Designing an antibody Fv against iron donor protein CyaY

The target is iron donor protein CyaY: MNNFKEAANKTLNQIFDMVEKNYEFLEVDFEDENLKIEKDEKVFIVSVHNPTSQIWLSSPISGAHHFELINNTNDWIGTRDKNLNLIKVLEMELGSLK

The starting Fv, numbered sequentially along each chain, is: VH: QVQLQESGGGLVQPRGSLKLSCAASGFDFGDYDMNWVRQAPGKGLEWVARILEARAGGATYYADSVRDRFTISRDDSQSMLYLQMNNLKTEDTGIYYCVRKKFSSPVHYWGQGTTLTVSS VL: DIQLTQSPSSLAVSAGEKVTMNCKSSQNLSFSAKGRNNLAWYRQKPGQSPKLLIYWGSTRESGVPDRFTGSGSGTDFTLTISSVQAEDLAVYYCKQSLSPSTFGGGTKLEIK

The predicted pose of the binder on its target:
């Protein structure tokens, strides 16, 4: 779906910008629908999973999460825990590394 | 020195199968994403597949042209990258490069390539 | 998939001349608030593996001479060689990695 892919890429771009702007002590890389954020031996991976139309997060802190887009919004909500929001999880966990 | 050496290419009939290998040395293989990129005779480059580093759980990604026919895999203990190619087509003919991605930059280190020919 | 169209397909120039080649993307490649674009340029000399020249649209890779300049944004990108040298004989490819990676068809540069 063009809307999913456009929204997912926009979200990964926003995360890249957030890290570069607010977390300059972290290394960040974005390639092939995969965004990596690294400090020392800890690596976060944010990736687009096209078969399920989801964004997947691999966190060295909280483990694996799958997020789905809510009704063509920028809100990515956990598929297993609806209280989880992708951006909020990242802000909390990356903030804890300061 | 970083070295990437592909092997396993050859002549195969359409709908056949072949497995490519890439032996890596000179770096800590498990810490890097690895890729296959191919080049048809007299044509441009085409990314084929990627497998992420061990810390990322080894997630795999494929070009649409090879999805469900090719399987990328790795053995970090032996520093080996593999590409299992099934249901081969004549358009799969080309040179296959093993490529290591440099963190925070595009694909950087390339092997010399191994040639696959799919012909009846 | 994102399509990259390179032009011209080939060209021939004399050493010392300025060369311009283009890459057009089917989709916007802009990303990052810092104005980066997900587009790279590679050089493949005869019989050799490709070598990265430019990434993020305009950033030169280490060791690449400053005669190579990447410019453009969004969907239209240009590689410029300000004074072509004999060793620049090659095919030049653009590549995007915003979606699953794709390459342009290449521009072959010949030196008269």

All structures and binding outcomes here are computer predictions, drawn from a model's assessment of the interface rather than from measurement.

If the VH K101T design were built, would it bind CyaY better than the starting Fv?

Prediction: Probably not; it falls short. VH Lys101 in CDR-H3 forms salt bridges with target Asp29 and Glu31, whereas threonine only grazes Glu31. This acidic patch appears to favor a long, positive side chain. The start remains the working design.

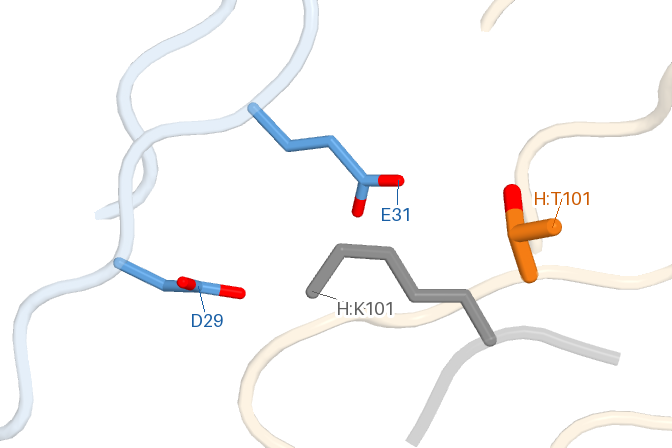
VH K101T beside target Asp29 and Glu31, with the old side chain gray, the new one orange and target residues blue. These views use one predicted model apiece and draw its polar contacts as dashes; the text counts only contacts that most of the models share.

Is a design with VH L52F, VH R55K and VL N38Y likely to gain or lose affinity?

Prediction: Likely to gain. In CDR-H2, VH Phe52 extends leucine's contact with target Asn34 to Lys36 and Ile45. VH Lys55 keeps target Val43, adding a salt bridge to Glu38 and a hydrogen bond to the Asp40 backbone. In CDR-L1, VL Tyr38 hydrogen-bonds to target Asn13 and rests against Phe30, which asparagine hardly reached. The rings plausibly fill space, though no single substitution can be credited. All three carry forward.

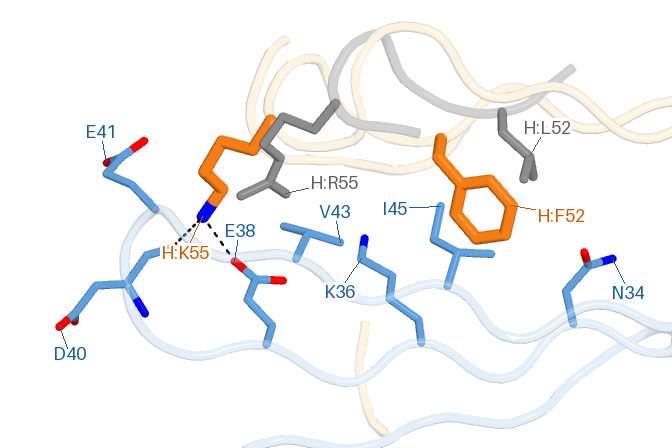
VH R55K and L52F with target Asn34, Lys36, Glu38, Asp40, Val43 and Ile45.

How does binding shift, if at all, with VL L98Y?

Prediction: It shifts downward. VL Leu98 in CDR-L3 lies against target Asn9 and Phe30 and pairs its backbone with that of Glu33. Tyrosine trades these for contact with Asn13, suggesting that the ring fits poorly in this loop as it stands. Leucine stays.

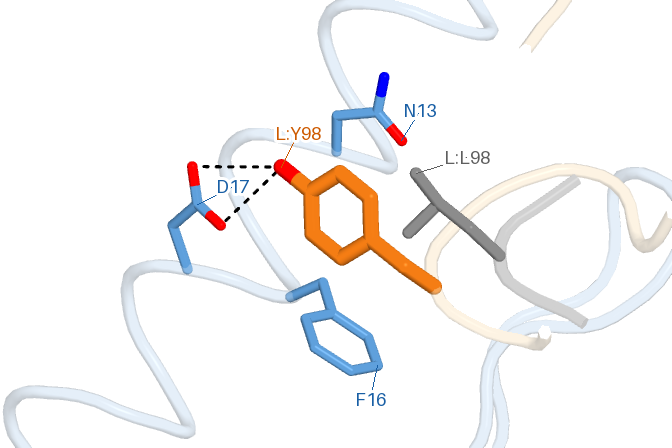
VL L98Y near target Asn13, Phe16 and Asp17, with the old binder overlaid on the new pose.

Would a design with VH D33E, VH E53K and VL S99P beat the working design?

Prediction: Probably not; it falls far short. VH Glu33 in CDR-H1 preserves a salt bridge to target Lys36, but VH position 53 switches from Lys36 to target Glu41. VL Pro99 abandons serine's hydrogen bond to target Glu33 for the region around Asn13 and Phe16, and the pose shifts. Charge reversal or a stiffer loop could be responsible; none of the three is kept.

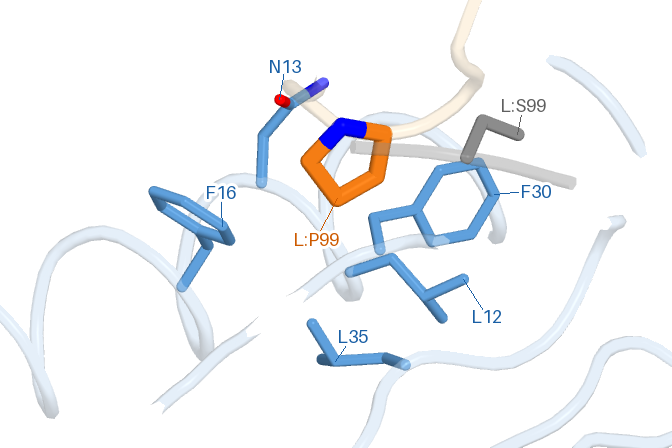
VL S99P near target Leu12, Asn13, Phe16 and Phe30, with the old binder overlaid on the new pose.

Is VH S104G likely to raise or lower affinity?

Prediction: Likely to raise it. Serine at this CDR-H3 position only brushes target Glu27, Val28 and Asp29, while glycine makes a backbone hydrogen bond to Asp29. Removing the side chain may let the loop approach more closely. Glycine is kept, although VL Lys95 loses its salt bridge to target Glu31.

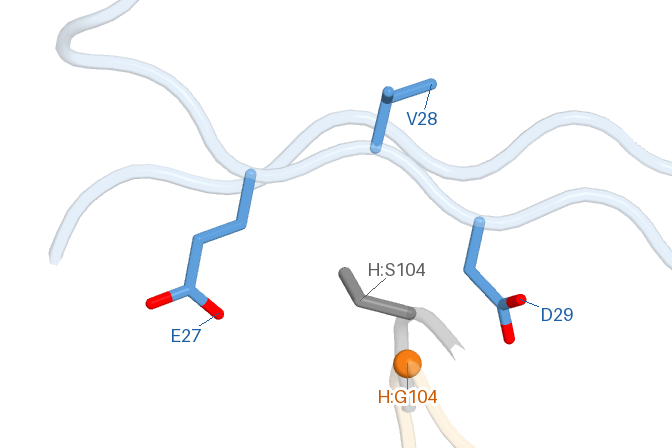
VH S104G beside target Glu27, Val28 and Asp29.

What happens to binding with VH K101Y, VL F31S and VL S32H?

Prediction: It drops sharply. No reliable pose emerges, so the new contacts are unknown. The substitutions remove the VH lysine that pairs with target Asp29 and Glu31 and the VL ring that covers target Asn13, Phe16 and Phe30, and enlarge a serine lying against Phe16. Any could contribute, and all are discarded.

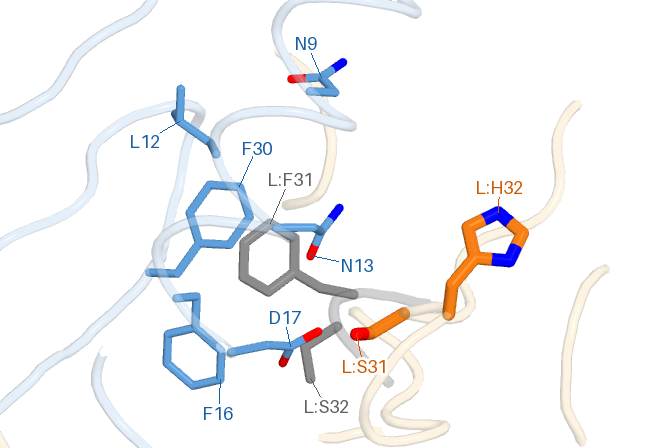
VL F31S and S32H with target Asn13, Phe16, Asp17 and Phe30.

If built, would a design with VL S97R, L98M and P100V outbind the working design?

Prediction: Probably not; it is weaker. VL Arg97 gains a salt bridge to target Glu31, but the backbone hydrogen bonds from VL positions 97 and 98 to target Asp32 and Glu33 disappear. VL Met98 and Val100 only skim the target. The new charge pair apparently cannot replace a close CDR-L3 fit, so the working design stands.

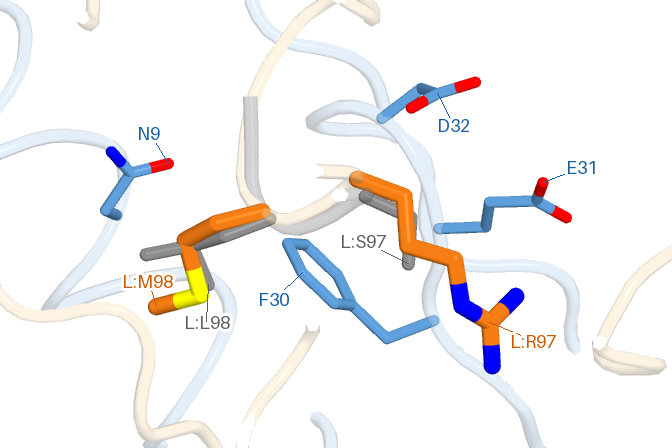
VL S97R and L98M with target Asn9, Phe30, Glu31 and Asp32.

Should VL A33G be expected to gain or lose affinity?

Prediction: To gain. This CDR-L1 position gives up a backbone hydrogen bond to target Asp17, and the pose shifts. VH Phe103 now reaches target Phe30 and Glu31, and VH Arg67 meets target Pro51, while VH Asp33 loses its bridge to target Lys36. Glycine itself hardly touches CyaY, so the benefit probably comes from the repositioning. It joins the working design.

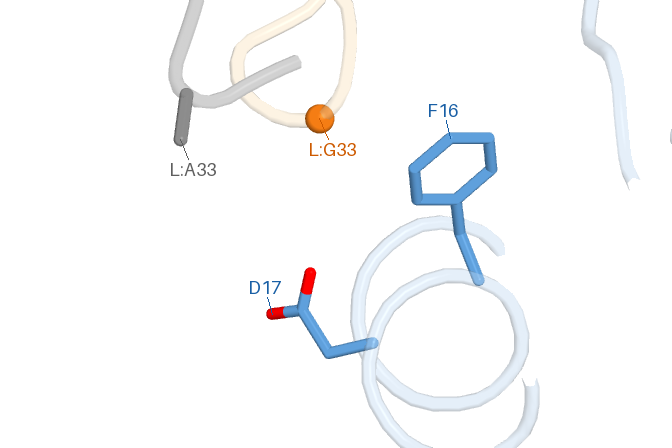
VL A33G near target Phe16 and Asp17, with the old binder overlaid on the new pose.

Which way, if either, does binding move with VH K55Y, VL F31R and VL Y38M?

Prediction: Steeply downward. VH Tyr55 adds a hydrogen bond to target Glu41, and VL Arg31 stays against target Phe16 and Phe30 but leaves Asn13. VL Met38 loses tyrosine's close packing and its hydrogen bond to the target Phe30 backbone, although the arginine makes one there. Losing two VL aromatic rings may outweigh the additions. None is retained.

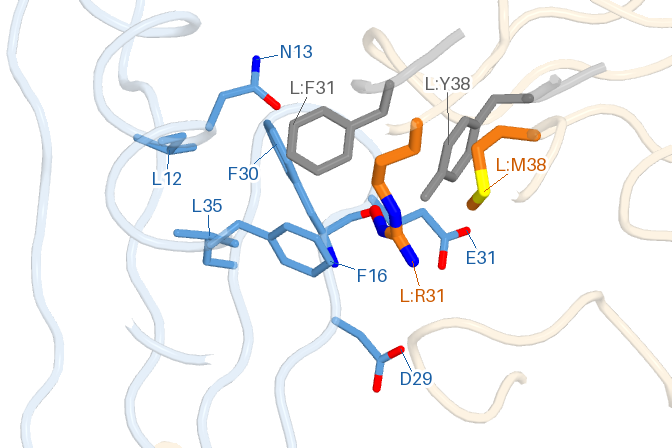
VL F31R and Y38M with target Asn13, Phe16, Phe30 and Glu31.

Would VL L98Y beat the working design now that VH Gly104 and VL Gly33 are present?

Prediction: Probably not; it trails by a wide margin. Tyrosine hydrogen-bonds to target Asp17, giving up leucine's contact with Phe30 and backbone pairing with Asp32 and Glu33. The pose shifts, and VH Phe103 leaves target Phe30 and Glu31, which likely adds to the cost. Leucine stays.

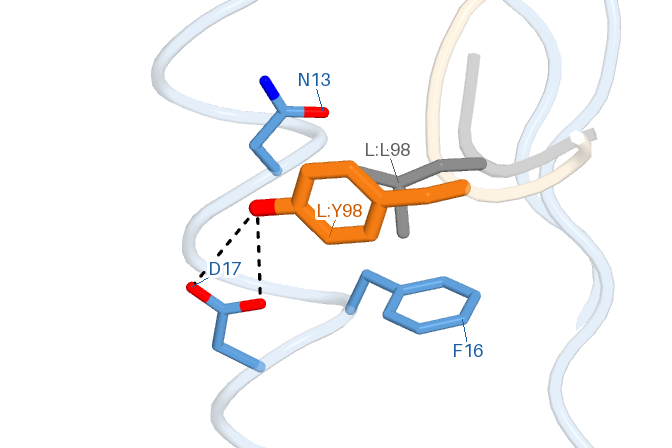
VL L98Y beside target Asn13, Phe16 and Asp17, with the old binder overlaid on the new pose.

Is affinity likely to rise or fall with VL L98I?

Prediction: Likely to fall. Isoleucine keeps the backbone bond to target Glu33 but loses the one to Asp32, along with the packing against Phe30. Branching closer to the backbone may suit this site poorly, and the substitution is dropped.

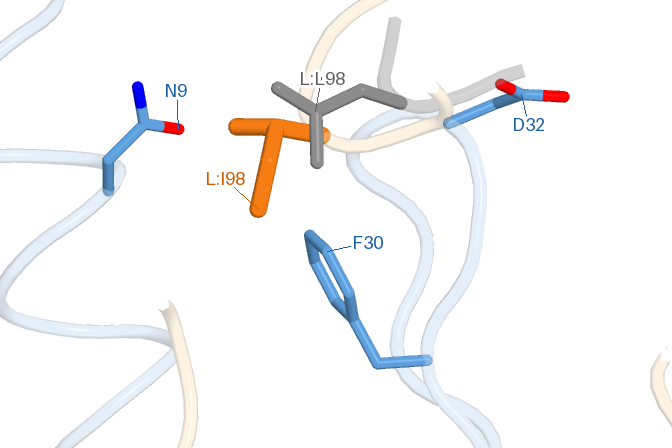
VL L98I with target Asn9, Phe30 and Asp32.

How does binding respond, if at all, to VH F103I?

Prediction: It weakens. VH Phe103 spreads across target Asp29 to Glu31 and Asn34 to Lys36, whereas isoleucine reaches only Asp29, Phe30 and Lys36. VH Gly104 also loses a backbone hydrogen bond to target Glu31. A broad ring seems to cover these strands better, and phenylalanine stays.

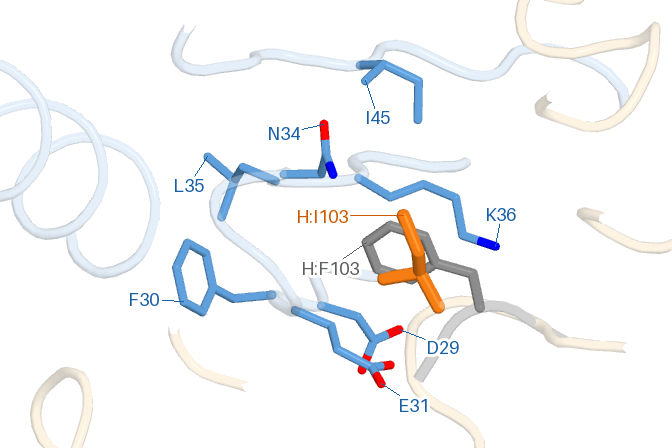
VH F103I with target Asp29, Phe30, Glu31, Asn34, Leu35 and Lys36.

Assuming a design with VL F31R, L98S and S101T were built, would it outdo the working design?

Prediction: Probably not; it is far weaker. VL Thr101 still hydrogen-bonds to target Asp32, but VL Arg31 loses target Asn13, and VL Ser98 loses the backbone pairing and scarcely reaches target Phe30. The pose shifts and VH Phe103 sheds contacts. Thinner hydrophobic cover around target Phe30 is a plausible cause. The design is set aside.

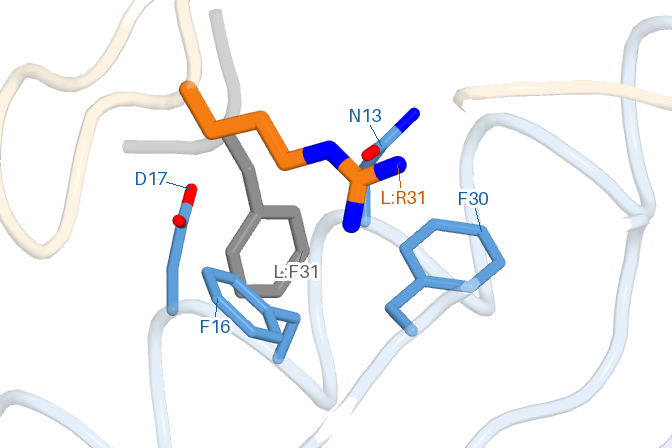
VL F31R near target Asn13, Phe16, Asp17 and Phe30, with the old binder overlaid on the new pose.

Is a design with VL S30Y, L98Y and S99G likely to gain or lose affinity?

Prediction: Likely to gain. Here VL Tyr98 keeps the contact with target Phe30 and the backbone bonds to Asp32 and Glu33, and adds a hydrogen bond to Asn9. VL Gly99 touches target Glu33 more lightly than serine did, and VL position 30 in CDR-L1 makes no lasting contact either way. Glycine may give the loop room for a tyrosine that was unfavorable alone, but its role is not isolated. All three carry forward.

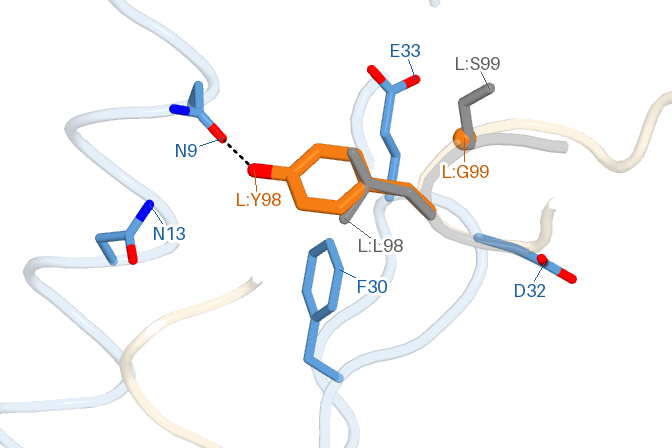
VL L98Y and S99G with target Asn9, Asn13, Phe30, Asp32 and Glu33.

How does binding change, if at all, with VH E53D, VL G33A and VL G99S?

Prediction: It falls a long way. VH Asp53 still pairs with target Lys36, VL Ala33 grazes target Asp17, and VL Ser99 hydrogen-bonds to target Glu33. However, the pose shifts, taking VH Phe103 off target Phe30, Glu31 and Asn34. The shorter acid or the lost glycines could explain this, and none of the substitutions is kept.

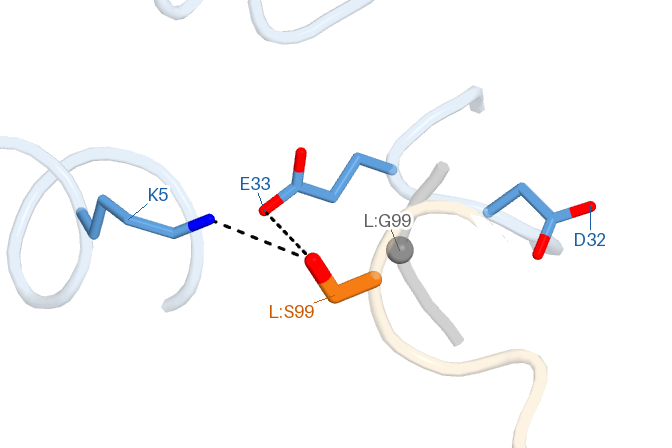
VL G99S with target Lys5, Asp32 and Glu33.

Would VH E53D alone beat the working design?

Prediction: Probably not; it falls well behind. The salt bridge to target Lys36 survives, but the pose shifts. VH Lys101 loses its bridge to target Glu31, VH Tyr61 its hydrogen bond to target Ser47, and VH Ala56 its contact with target Val43. Holding the same partner with a shorter side chain may pull the Fv out of position. Glutamate stays.

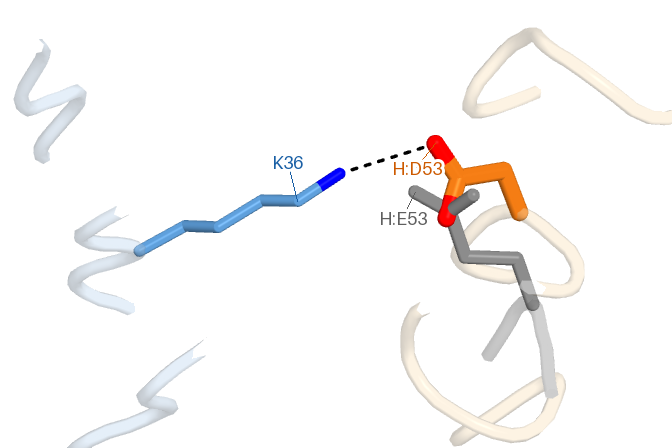
VH E53D beside target Lys36.

The best design carries VH L52F, R55K and S104G with VL S30Y, A33G, N38Y, L98Y and S99G. Its interface is confidently modelled, and it is predicted to bind far better than the start.

Its sequence is: VH: QVQLQESGGGLVQPRGSLKLSCAASGFDFGDYDMNWVRQAPGKGLEWVARIFEAKAGGATYYADSVRDRFTISRDDSQSMLYLQMNNLKTEDTGIYYCVRKKFGSPVHYWGQGTTLTVSS VL: DIQLTQSPSSLAVSAGEKVTMNCKSSQNLYFSGKGRNYLAWYRQKPGQSPKLLIYWGSTRESGVPDRFTGSGSGTDFTLTISSVQAEDLAVYYCKQSYGPSTFGGGTKLEIK

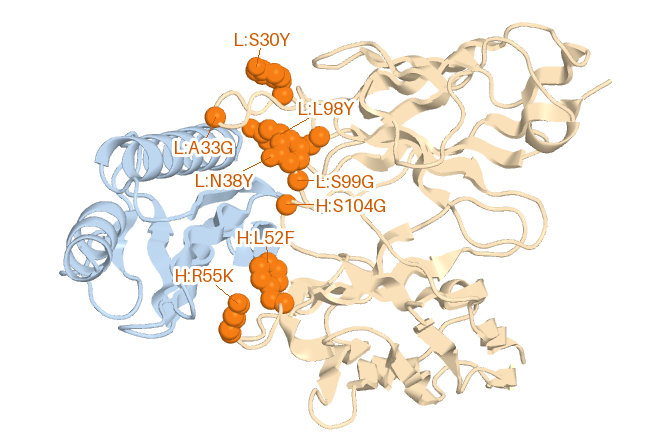
The final complex, with CyaY pale blue, the Fv pale orange and side chains that differ from the start as orange spheres.

The predictions favor aromatic cover around CyaY Phe30, supplied by VH Phe103 and VL Phe31, Tyr38 and Tyr98, with VH Phe52 against target Asn34 and Ile45. They favor positive side chains along the acidic stretch: VL Lys34 and Arg36 for target Asp29, VH Lys101 for target Glu31, and VH Arg50 for target Asp32. Target Lys36 is best met by the full reach of VH Glu53.

They also favor glycine at VH 104 and VL 33, and backbone pairing of VL 97 and 98 with target Asp32 and Glu33. Tyrosine at VL 98 is favored only in the company of VL Tyr30 and Gly99. The changes to avoid are those that remove the central rings or the charge at VH 101, shorten VH Glu53, or trade the CDR-L3 backbone pairing for a new side-chain bond.